The starting design is a 117-residue nanobody against the corrinoid adenosyltransferase MMAB. Its poses and all the outcomes below are computational predictions of binding, based on how a model rates the interface, and none has been measured.

Target sequence: MKIYTKTGDKGTSALFSGERRPKNDEVFEALGTTDELTSHLGLAREYCDEQNNGLSEKLEKIQCLLQDIGSNIATPRGHSNDARKARTTFDEDGGLVAELEKWIDDMDETLPPLKNFILPSGGRAASSLHIARSVCRRAERRVHPLIDKDDADSTTGKYLNRLSDFLFNAARYAAQKEGKEEVIYKKQKAGSNQ

Starting nanobody: EVQLVESGGGLVQTGGSLRLSCTASGSISKFLFMGWYRQVPGTQYELVAGILSSRRTYYEDSVKGRFTISRDNAKNTLYLQMNSLKPEDTGMYYCAGLSGGGVYLSWGQGTQVTVSS

A model of the two together, with the target as the first chain:
Amino acid sequence: MKIYTKTGDKGTSALFSGERRPKNDEVFEALGTTDELTSHLGLAREYCDEQNNGLSEKLEKIQCLLQDIGSNIATPRGHSNDARKARTTFDEDGGLVAELEKWIDDMDETLPPLKNFILPSGGRAASSLHIARSVCRRAERRVHPLIDKDDADSTTGKYLNRLSDFLFNAARYAAQKEGKEEVIYKKQKAGSNQ
Amino acid sequence: EVQLVESGGGLVQTGGSLRLSCTASGSISKFLFMGWYRQVPGTQYELVAGILSSRRTYYEDSVKGRFTISRDNAKNTLYLQMNSLKPEDTGMYYCAGLSGGGVYLSWGQGTQVTVSS
Repeated sequence: MKIYTKTGDKGTSALFSGERRPKNDEVFEALGTTDELTSHLGLAREYCDEQNNGLSEKLEKIQCLLQDIGSNIATPRGHSNDARKARTTFDEDGGLVAELEKWIDDMDETLPPLKNFILPSGGRAASSLHIARSVCRRAERRVHPLIDKDDADSTTGKYLNRLSDFLFNAARYAAQKEGKEEVIYKKQKAGSNQ
Repeated sequence: EVQLVESGGGLVQTGGSLRLSCTASGSISKFLFMGWYRQVPGTQYELVAGILSSRRTYYEDSVKGRFTISRDNAKNTLYLQMNSLKPEDTGMYYCAGLSGGGVYLSWGQGTQVTVSS
């Protein structure tokens, strides 16, 4: 198969179901944001490997799971046959979300208490993880319309929601492991004429 | 943006108790972290107590055993039960939270706690 098909040049694209839709369809917005997320995680992994901060294997697994989420999204449940739906079901037993929760809790045990709010910072690995965190939140918002229509598994939204919490902790963990200081938020006083 | 409003501050004698409430204009279940901060002399804010979405809690050493943080997601309210209050607990207490994995930082306007000797 060619990497390009030129059918996308007409403002439409194909789903895994074979259905074609406008490129601005909610499905393609969700897929595009998920693709952006895993791309940022790929960059974050490069920095994590360079610093040997211990996050790379978890992030790689997450990227694989984001491909699985993409397959679920690309197979609208209301417009796909049962075989395609069965092959693309995501996290039926909740075990993947539970794994994220365990990883979050493990990092919480080793992280210092959050005595100050921080700005996104803490070195390149941490900063890349904060970018991925923000994109992850957008991915969750893009998936929810599909979940509301029962076209995507609700577990995809649950996973993305928990993933943003994981990425926040991972960014702090990376900064700690690399000995990087995080920038402290200082509440600003409003001017008298603002 | 979720707005936070504190209440329950006031004047209390040493050894007394207060319960602070922080009511949110929207769901607090999505907050990664919520906490009570107090302003020490000057411009510094210090975290007094915090609670994560996992329900794990943090307490500053000087308040451990005396203060209890809790959240009620059904009422969209964060609480701080303050017992055995001391004059050094005097300050402006703020409710704050990070929602959406740290994207939205919300602060309340504060509630004054004054502990008299």

Residues are numbered sequentially along each chain, not by an antibody scheme. The nanobody gathers around a target loop, with its Phe33, Tyr37, Ala96, Leu98, Leu105 and Trp107 all touching the target's Phe117. CDR1 also reaches target Asp165 and Phe168, while CDR2 lies against Asp108, Pro113 and Lys115. In CDR3, the backbones of Gly100 and Gly101 hydrogen-bond to target Arg137 and Arg133, respectively.

## Position 105: serine

Changing Leu105 to Ser in CDR3 makes no appreciable difference to the calculation. Leucine rests against the target's Phe117 and Tyr185, whereas the small, polar serine reaches only Phe117. The Tyr185 contact therefore appears dispensable. The starting design remains the current lead.

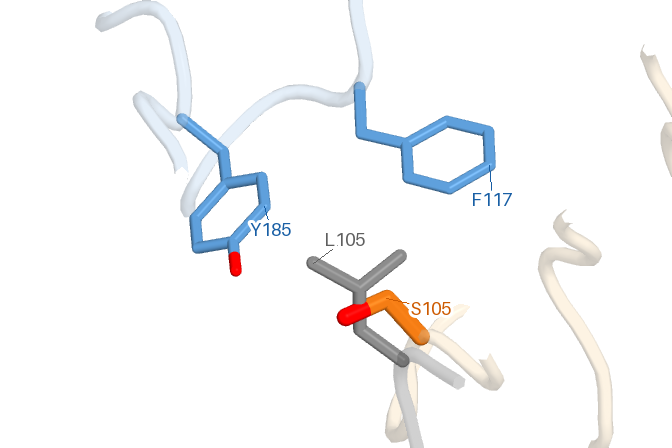
Leu105 to Ser beside target Phe117 and Tyr185, with the old side chain in gray, the new one in orange and target residues in blue. In every panel, a dashed line is a polar contact in that particular model; only those that persist from model to model count as bonds in the text.

## Positions 100, 101 and 105

The CDR3 mutant combining Gly100 to Ala, Gly101 to Ser and Leu105 to Ser is disfavored by the calculation. The glycines had offered their backbones to target Arg137 and Arg133, but the mutant cannot be placed reliably. Since Ser105 alone is neutral, suspicion falls on replacing the glycines, though neither can be singled out. The lead is unchanged.

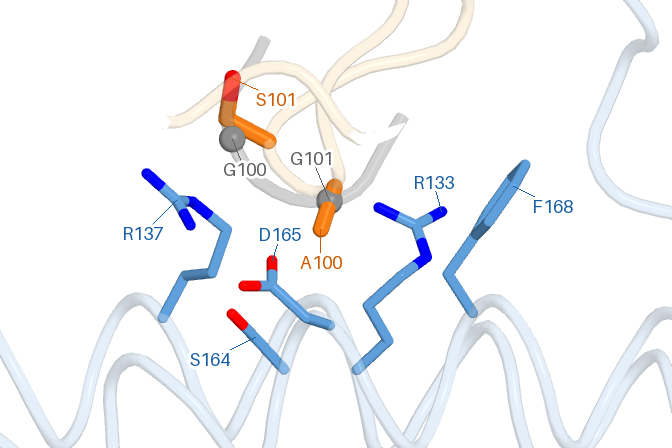
Gly100 to Ala and Gly101 to Ser, with target Arg133, Arg137, Ser164, Asp165 and Phe168.

## Position 105: glutamate

The calculation disfavors Leu105 to Glu, and the substitution is dropped. With no dependable pose, the new contacts are unknown. Serine is tolerated here, so losing leucine is unlikely to be the whole problem. A negative charge may be costly beside the target's aromatic Phe117 and Tyr185.

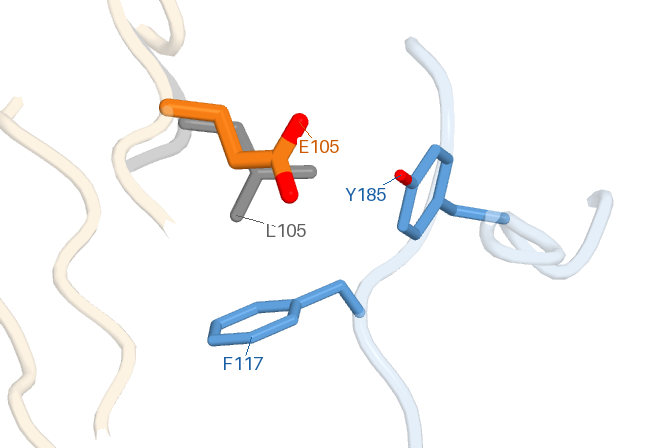
Leu105 to Glu near target Phe117 and Tyr185, with the mutant laid onto the earlier design's pose.

## Position 101: alanine

Gly101 to Ala is favored by the calculation and becomes the current lead. This CDR3 residue keeps its backbone hydrogen bond to target Arg133 and now also packs against Arg133 and Ser164. The added methyl group plausibly fills a small gap without disturbing the backbone.

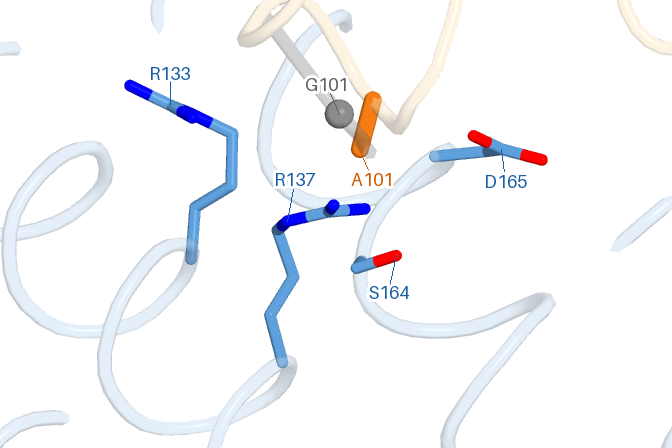
Gly101 to Ala among target Arg133, Arg137, Ser164 and Asp165.

## Position 101: asparagine

With Ala101 to Asn, the mutant is strongly disfavored, so alanine stays. Alanine's close fit against target Arg133 and Ser164 gives way to a complex the model cannot place with confidence. A space that suits a methyl group may be too tight for a larger, polar amide.

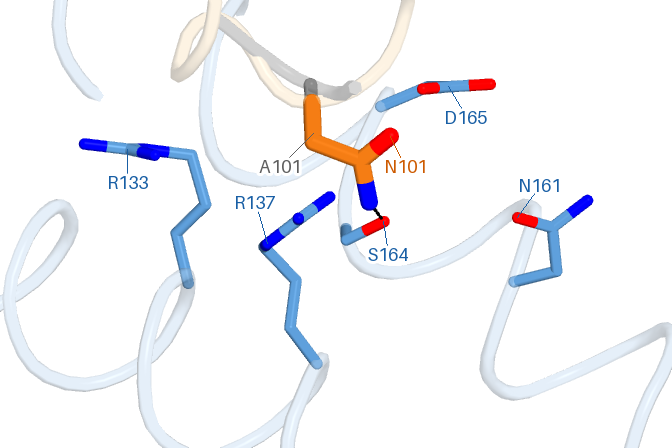
Ala101 to Asn, with target Arg133, Arg137, Asn161, Ser164 and Asp165.

## Positions 33 and 52

Phe33 to Trp in CDR1, together with Leu52 to Ser in CDR2, is favored by the calculation, and both enter the current lead. Where phenylalanine touched target Leu114 and Phe117, the broader tryptophan lies on Pro113 and Leu114. Serine replaces leucine's packing on target Asp108 with a hydrogen bond, a natural match for a carboxylate.

The pose shifts, bringing the binder's Ser53 and Ser54 into hydrogen bonds with target Asp105 and Asp108, respectively. Some CDR3 contacts lapse, including Leu98 with target Phe117 and Ala101's packing on Arg133. The gain cannot be divided between the two substitutions.

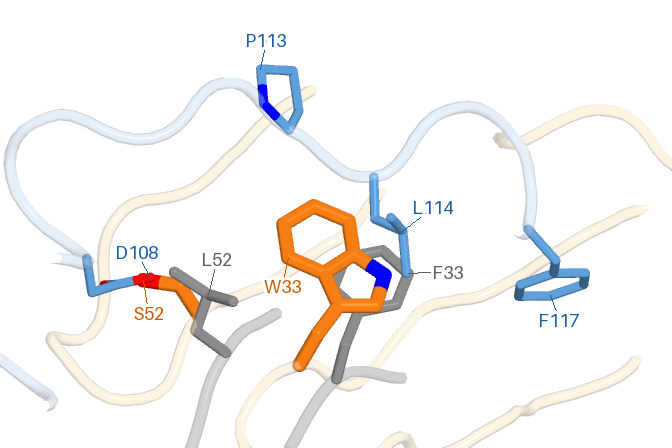
Phe33 to Trp and Leu52 to Ser, with target Asp108, Pro113, Leu114 and Phe117.

## Positions 56, 103 and 105

The calculation favors the mutant carrying Arg56 to Lys in CDR2 with Val103 to Met and Leu105 to Pro in CDR3, making it the current lead. Valine touched only target Pro120, but the long, flexible methionine extends across Ile118, Leu119, Pro120, His130, Arg133 and Phe168. Pro105 preserves the contact with target Phe117, which the binder's Trp33 and Leu98 now also reach.

Lys56 hydrogen-bonds to the backbone of target Glu109, where arginine bonded to those of Asp108 and Leu111. Methionine's fit into a largely nonpolar patch is an attractive explanation, but no mutant isolates it.

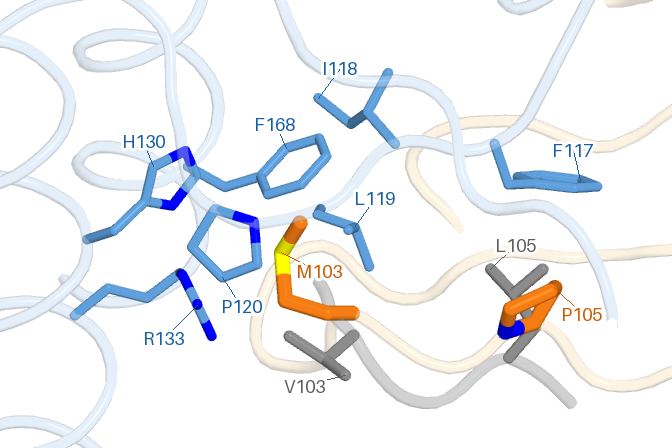
Val103 to Met and Leu105 to Pro, with target Phe117, Ile118, Leu119, Pro120, His130, Arg133 and Phe168.

## Position 58

Tyr58 to Ser in CDR2 is heavily disfavored and is not kept. The tyrosine lies against target Pro113 and Lys115, while serine retains only Pro113. An aromatic ring offers a broad face to proline and to the hydrocarbon stem of lysine, and that coverage appears to matter.

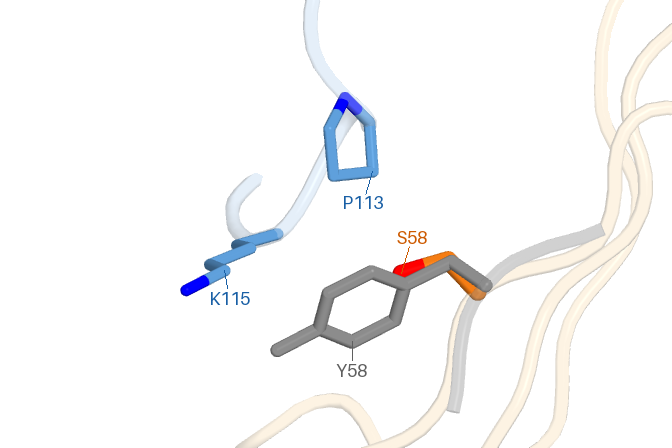
Tyr58 to Ser beside target Pro113 and Lys115.

## Positions 32 and 52

Pairing Leu32 to Phe in CDR1 with Ser52 to Asn in CDR2 gives a mutant that the calculation disfavors. Phenylalanine keeps leucine's contact with target Phe168 but loses Asp165. Asparagine only grazes target Asp108, to which serine was hydrogen-bonded. The binder's Ser54 also rearranges, gaining a bond to target Asp105 and losing one to Glu109. Either larger side chain could be a poor fit, and neither is retained.

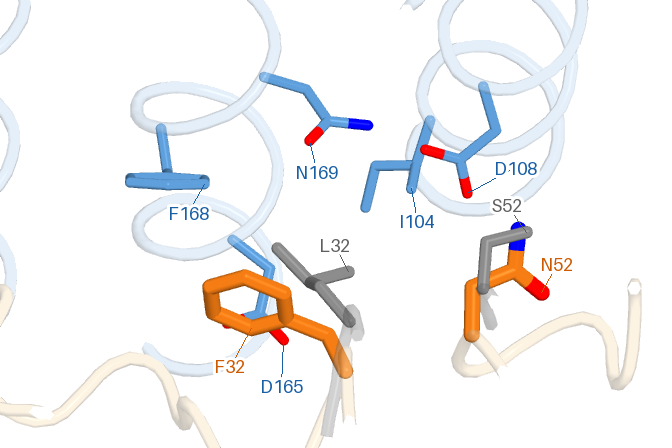
Leu32 to Phe and Ser52 to Asn, with target Ile104, Asp108, Asp165, Phe168 and Asn169.

## Position 100

Gly100 to Arg in CDR3 is disfavored by the calculation, leaving the lead as it is. Arginine packs on target Asp165 and forms a salt bridge with it, replacing glycine's backbone hydrogen bond to the same residue. The binder's Ser54 also loses its bond to target Glu109. The charge pairing may not repay the loss of glycine's compactness and backbone freedom.

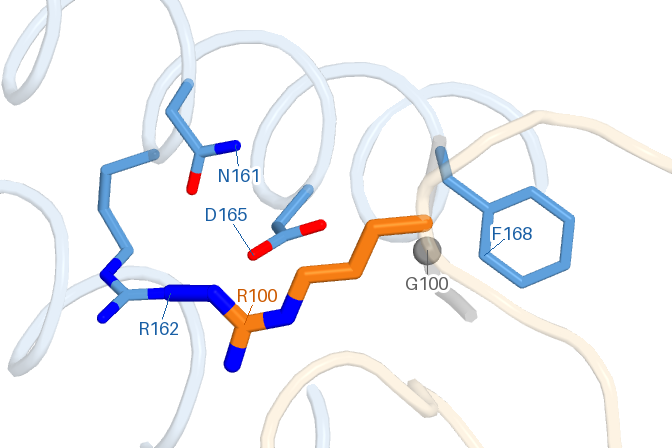
Gly100 to Arg, with target Asn161, Arg162, Asp165 and Phe168.

## Position 33: isoleucine

The calculation strongly disfavors Trp33 to Ile, so tryptophan stays. Isoleucine still touches target Leu114 and Phe117 but no longer Pro113, and the pose shifts. The binder's Tyr37 loses its hydrogen bond to the Leu114 backbone, and its Leu47 leaves target Lys115. New contacts with target Tyr185 and Lys187 do not compensate, suggesting that the large ring helps seat the nanobody on the loop.

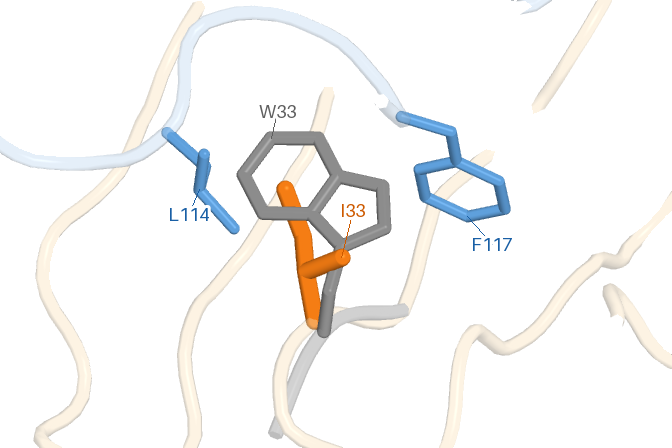
Trp33 to Ile near target Leu114 and Phe117, with the old binder laid onto the new pose.

## Position 33: valine

Trp33 to Val is also disfavored by a wide margin and is discarded. Like isoleucine, valine keeps target Leu114 and Phe117 while giving up Pro113. The binder's Tyr37 again loses its bond to the target backbone, and its Ser54 stops packing on Asp105 and Asp108. A small, branched hydrophobic group seems unable to stand in for the flat indole.

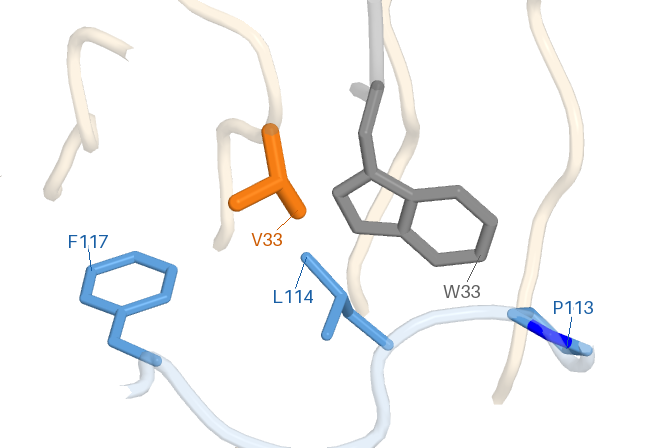
Trp33 to Val beside target Pro113, Leu114 and Phe117.

## Position 98

Leu98 to Ile in CDR3 is favored by the calculation and is carried into the current lead. Both isomers pack against target Phe117 and Phe168, and the only contact gained is a backbone hydrogen bond from the binder's Gly100 to target Arg133. Branching closer to the backbone may set the loop slightly differently, though the contacts alone do not settle the cause.

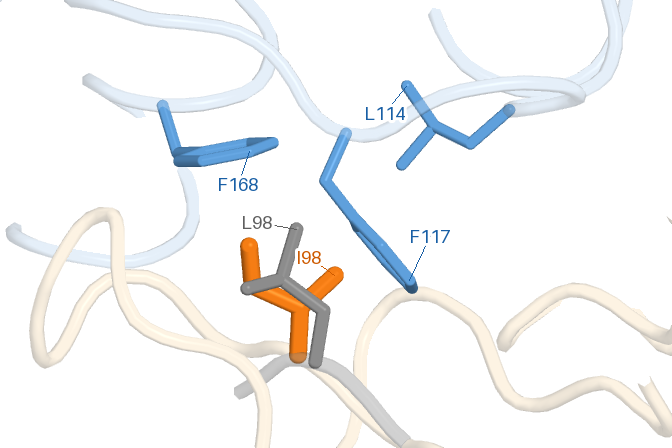
Leu98 to Ile, with target Leu114, Phe117 and Phe168.

## Positions 54, 56 and 58

A CDR2 mutant with Ser54 to Arg, Lys56 to Arg and Tyr58 to Lys is strongly disfavored, and none of these is adopted. Arg54 forms salt bridges with target Glu101 and Asp105 in place of serine's hydrogen bonds to Asp108 and Glu109. Arg56 trades a bond to the Glu109 backbone for a salt bridge with Asp108, which the binder's Ser52 no longer hydrogen-bonds.

Lys58 touches target Pro113 but misses Lys115, as Ser58 did. Removing the tyrosine could thus explain much of the result, and the new salt bridges do not rescue it.

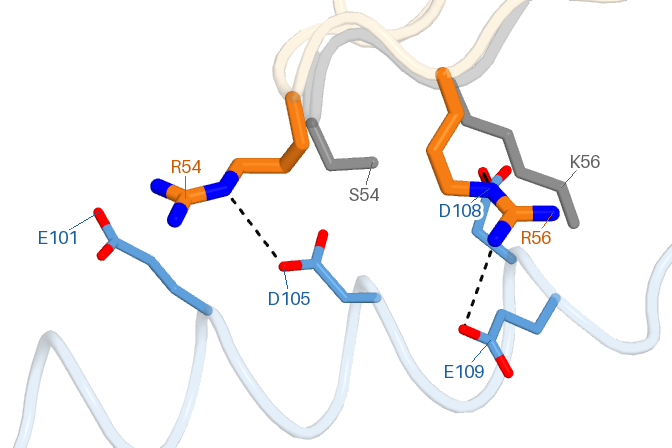
Ser54 to Arg and Lys56 to Arg, with target Glu101, Asp105, Asp108 and Glu109 and the old binder laid onto the new pose.

## Positions 32 and 33

Together, Leu32 to Ile and Trp33 to Arg in CDR1 are sharply disfavored, and the lead stands. Leucine had packed on target Asp165 and Phe168, and tryptophan on Pro113, Leu114 and Phe117. No trustworthy pose emerges for the mutant. Putting a charge against that nonpolar loop surface is a likely cost, but the isoleucine's share is unknown.

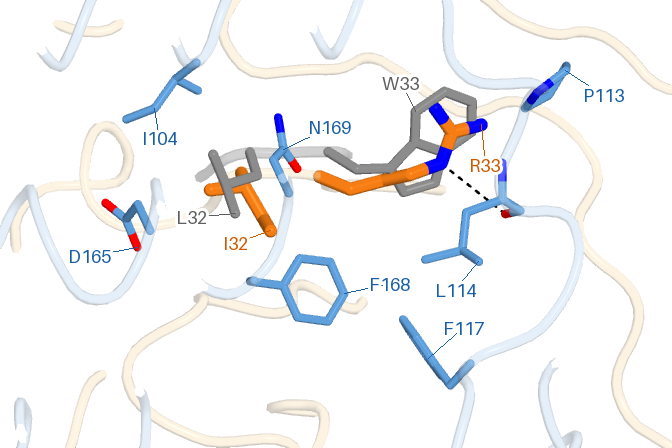
Leu32 to Ile and Trp33 to Arg, with target Ile104, Pro113, Leu114, Phe117, Asp165, Phe168 and Asn169.

## Position 99

The calculation disfavors Ser99 to Leu in CDR3, so serine is kept. Serine only brushes target Asp165 and Phe168, and leucine finds no consistent partner. Next door, Gly100 loses its backbone bonds to target Arg133 and Asp165, although Ala101 picks up Arg133. The added bulk seems to disturb the loop without supplying packing of its own.

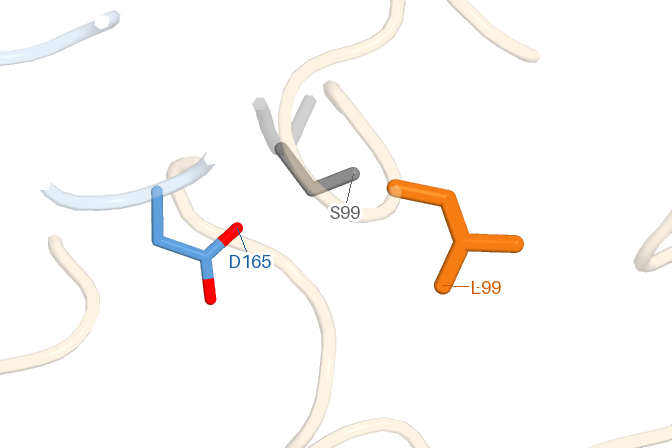
Ser99 to Leu near target Asp165.

## Positions 30, 100 and 102

Lys30 to Arg in CDR1, combined with Gly100 to His and Gly102 to Asn in CDR3, is disfavored by the calculation and set aside. Arg30 hydrogen-bonds to target Asn161 and Asn102 packs on Arg137, where their predecessors made only glancing contacts. His100 bonds through its backbone to target Arg137, leaving glycine's partners Arg133 and Asp165 to the binder's Ala101. These contacts do not explain the decline, though it fits the other mutants that replace Gly100.

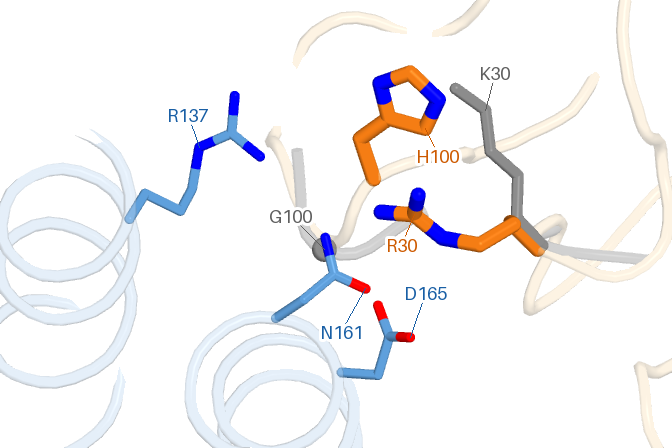
Gly100 to His and Lys30 to Arg, with target Arg137, Asn161 and Asp165 and the old binder laid onto the new pose.

## Position 33: asparagine

Trp33 to Asn is disfavored, and tryptophan remains. Asparagine holds on to target Leu114 but loses Pro113 and Phe117, and the binder's Tyr37 again loses its bond to the Leu114 backbone. The penalty is milder than with isoleucine or valine, so hydrophobicity alone cannot account for the preferences here. New hydrogen bonds from CDR2 to target Asp108 and Leu111 may soften the loss.

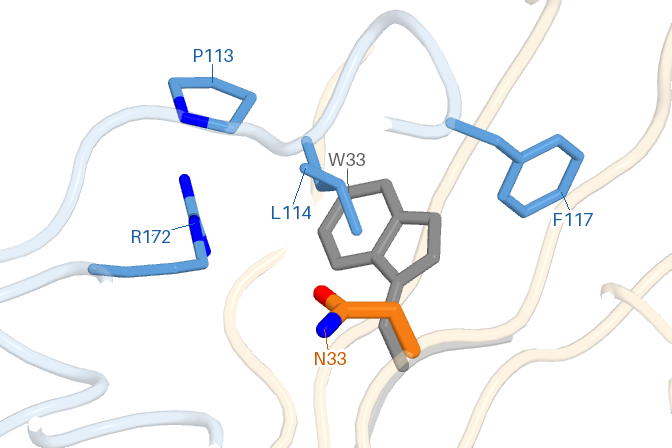
Trp33 to Asn, with target Pro113, Leu114, Phe117 and Arg172.

## The final design and what the target wants

The best design overall is the lead reached with Leu98 to Ile. It also carries Phe33 to Trp, Leu52 to Ser, Arg56 to Lys, Gly101 to Ala, Val103 to Met and Leu105 to Pro. The calculation strongly favors it over the starting design, and its interface is predicted with confidence.

Final nanobody: EVQLVESGGGLVQTGGSLRLSCTASGSISKFLWMGWYRQVPGTQYELVAGISSSRKTYYEDSVKGRFTISRDNAKNTLYLQMNSLKPEDTGMYYCAGISGAGMYPSWGQGTQVTVSS

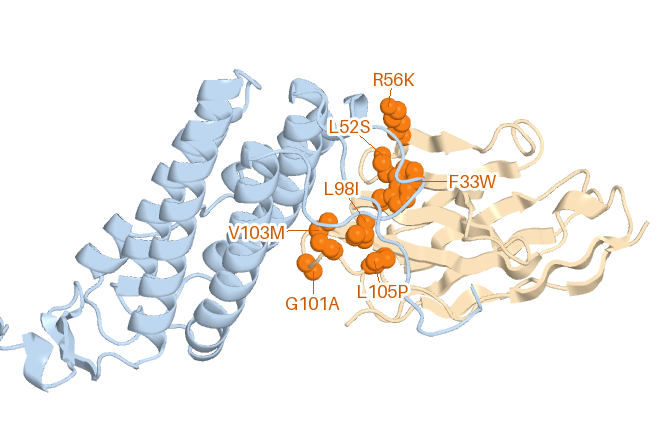
The whole final complex, with the target in pale blue, the binder in pale orange and side chains that differ from the start as orange spheres.

The predictions favor broad aromatic coverage of the target loop from Pro113 to Phe117. The binder's Trp33 and Tyr58 are the clearest cases, since every replacement tried is disfavored. Around target Phe117 they favor a nonpolar cluster of binder Tyr37, Ala96, Ile98, Pro105 and Trp107, with Ile98 and Leu32 also meeting target Phe168. Met103 reaches into the adjoining patch, although its benefit is seen only alongside other substitutions.

Against the acidic target helix bearing Asp105, Asp108 and Glu109, the favored design uses small hydrogen-bonding side chains, Ser52 and Ser54, with Lys56 reaching the target backbone. Near target Arg133, Arg137 and Asp165, the predictions favor a compact CDR3: serine at 99, glycine at 100 and alanine at 101.

They argue against shrinking the aromatics at binder positions 33 and 58, adding bulk at 99 to 101, or placing glutamate at 105. Nor does a new salt bridge guarantee better predicted binding, as both mutants that add one are disfavored.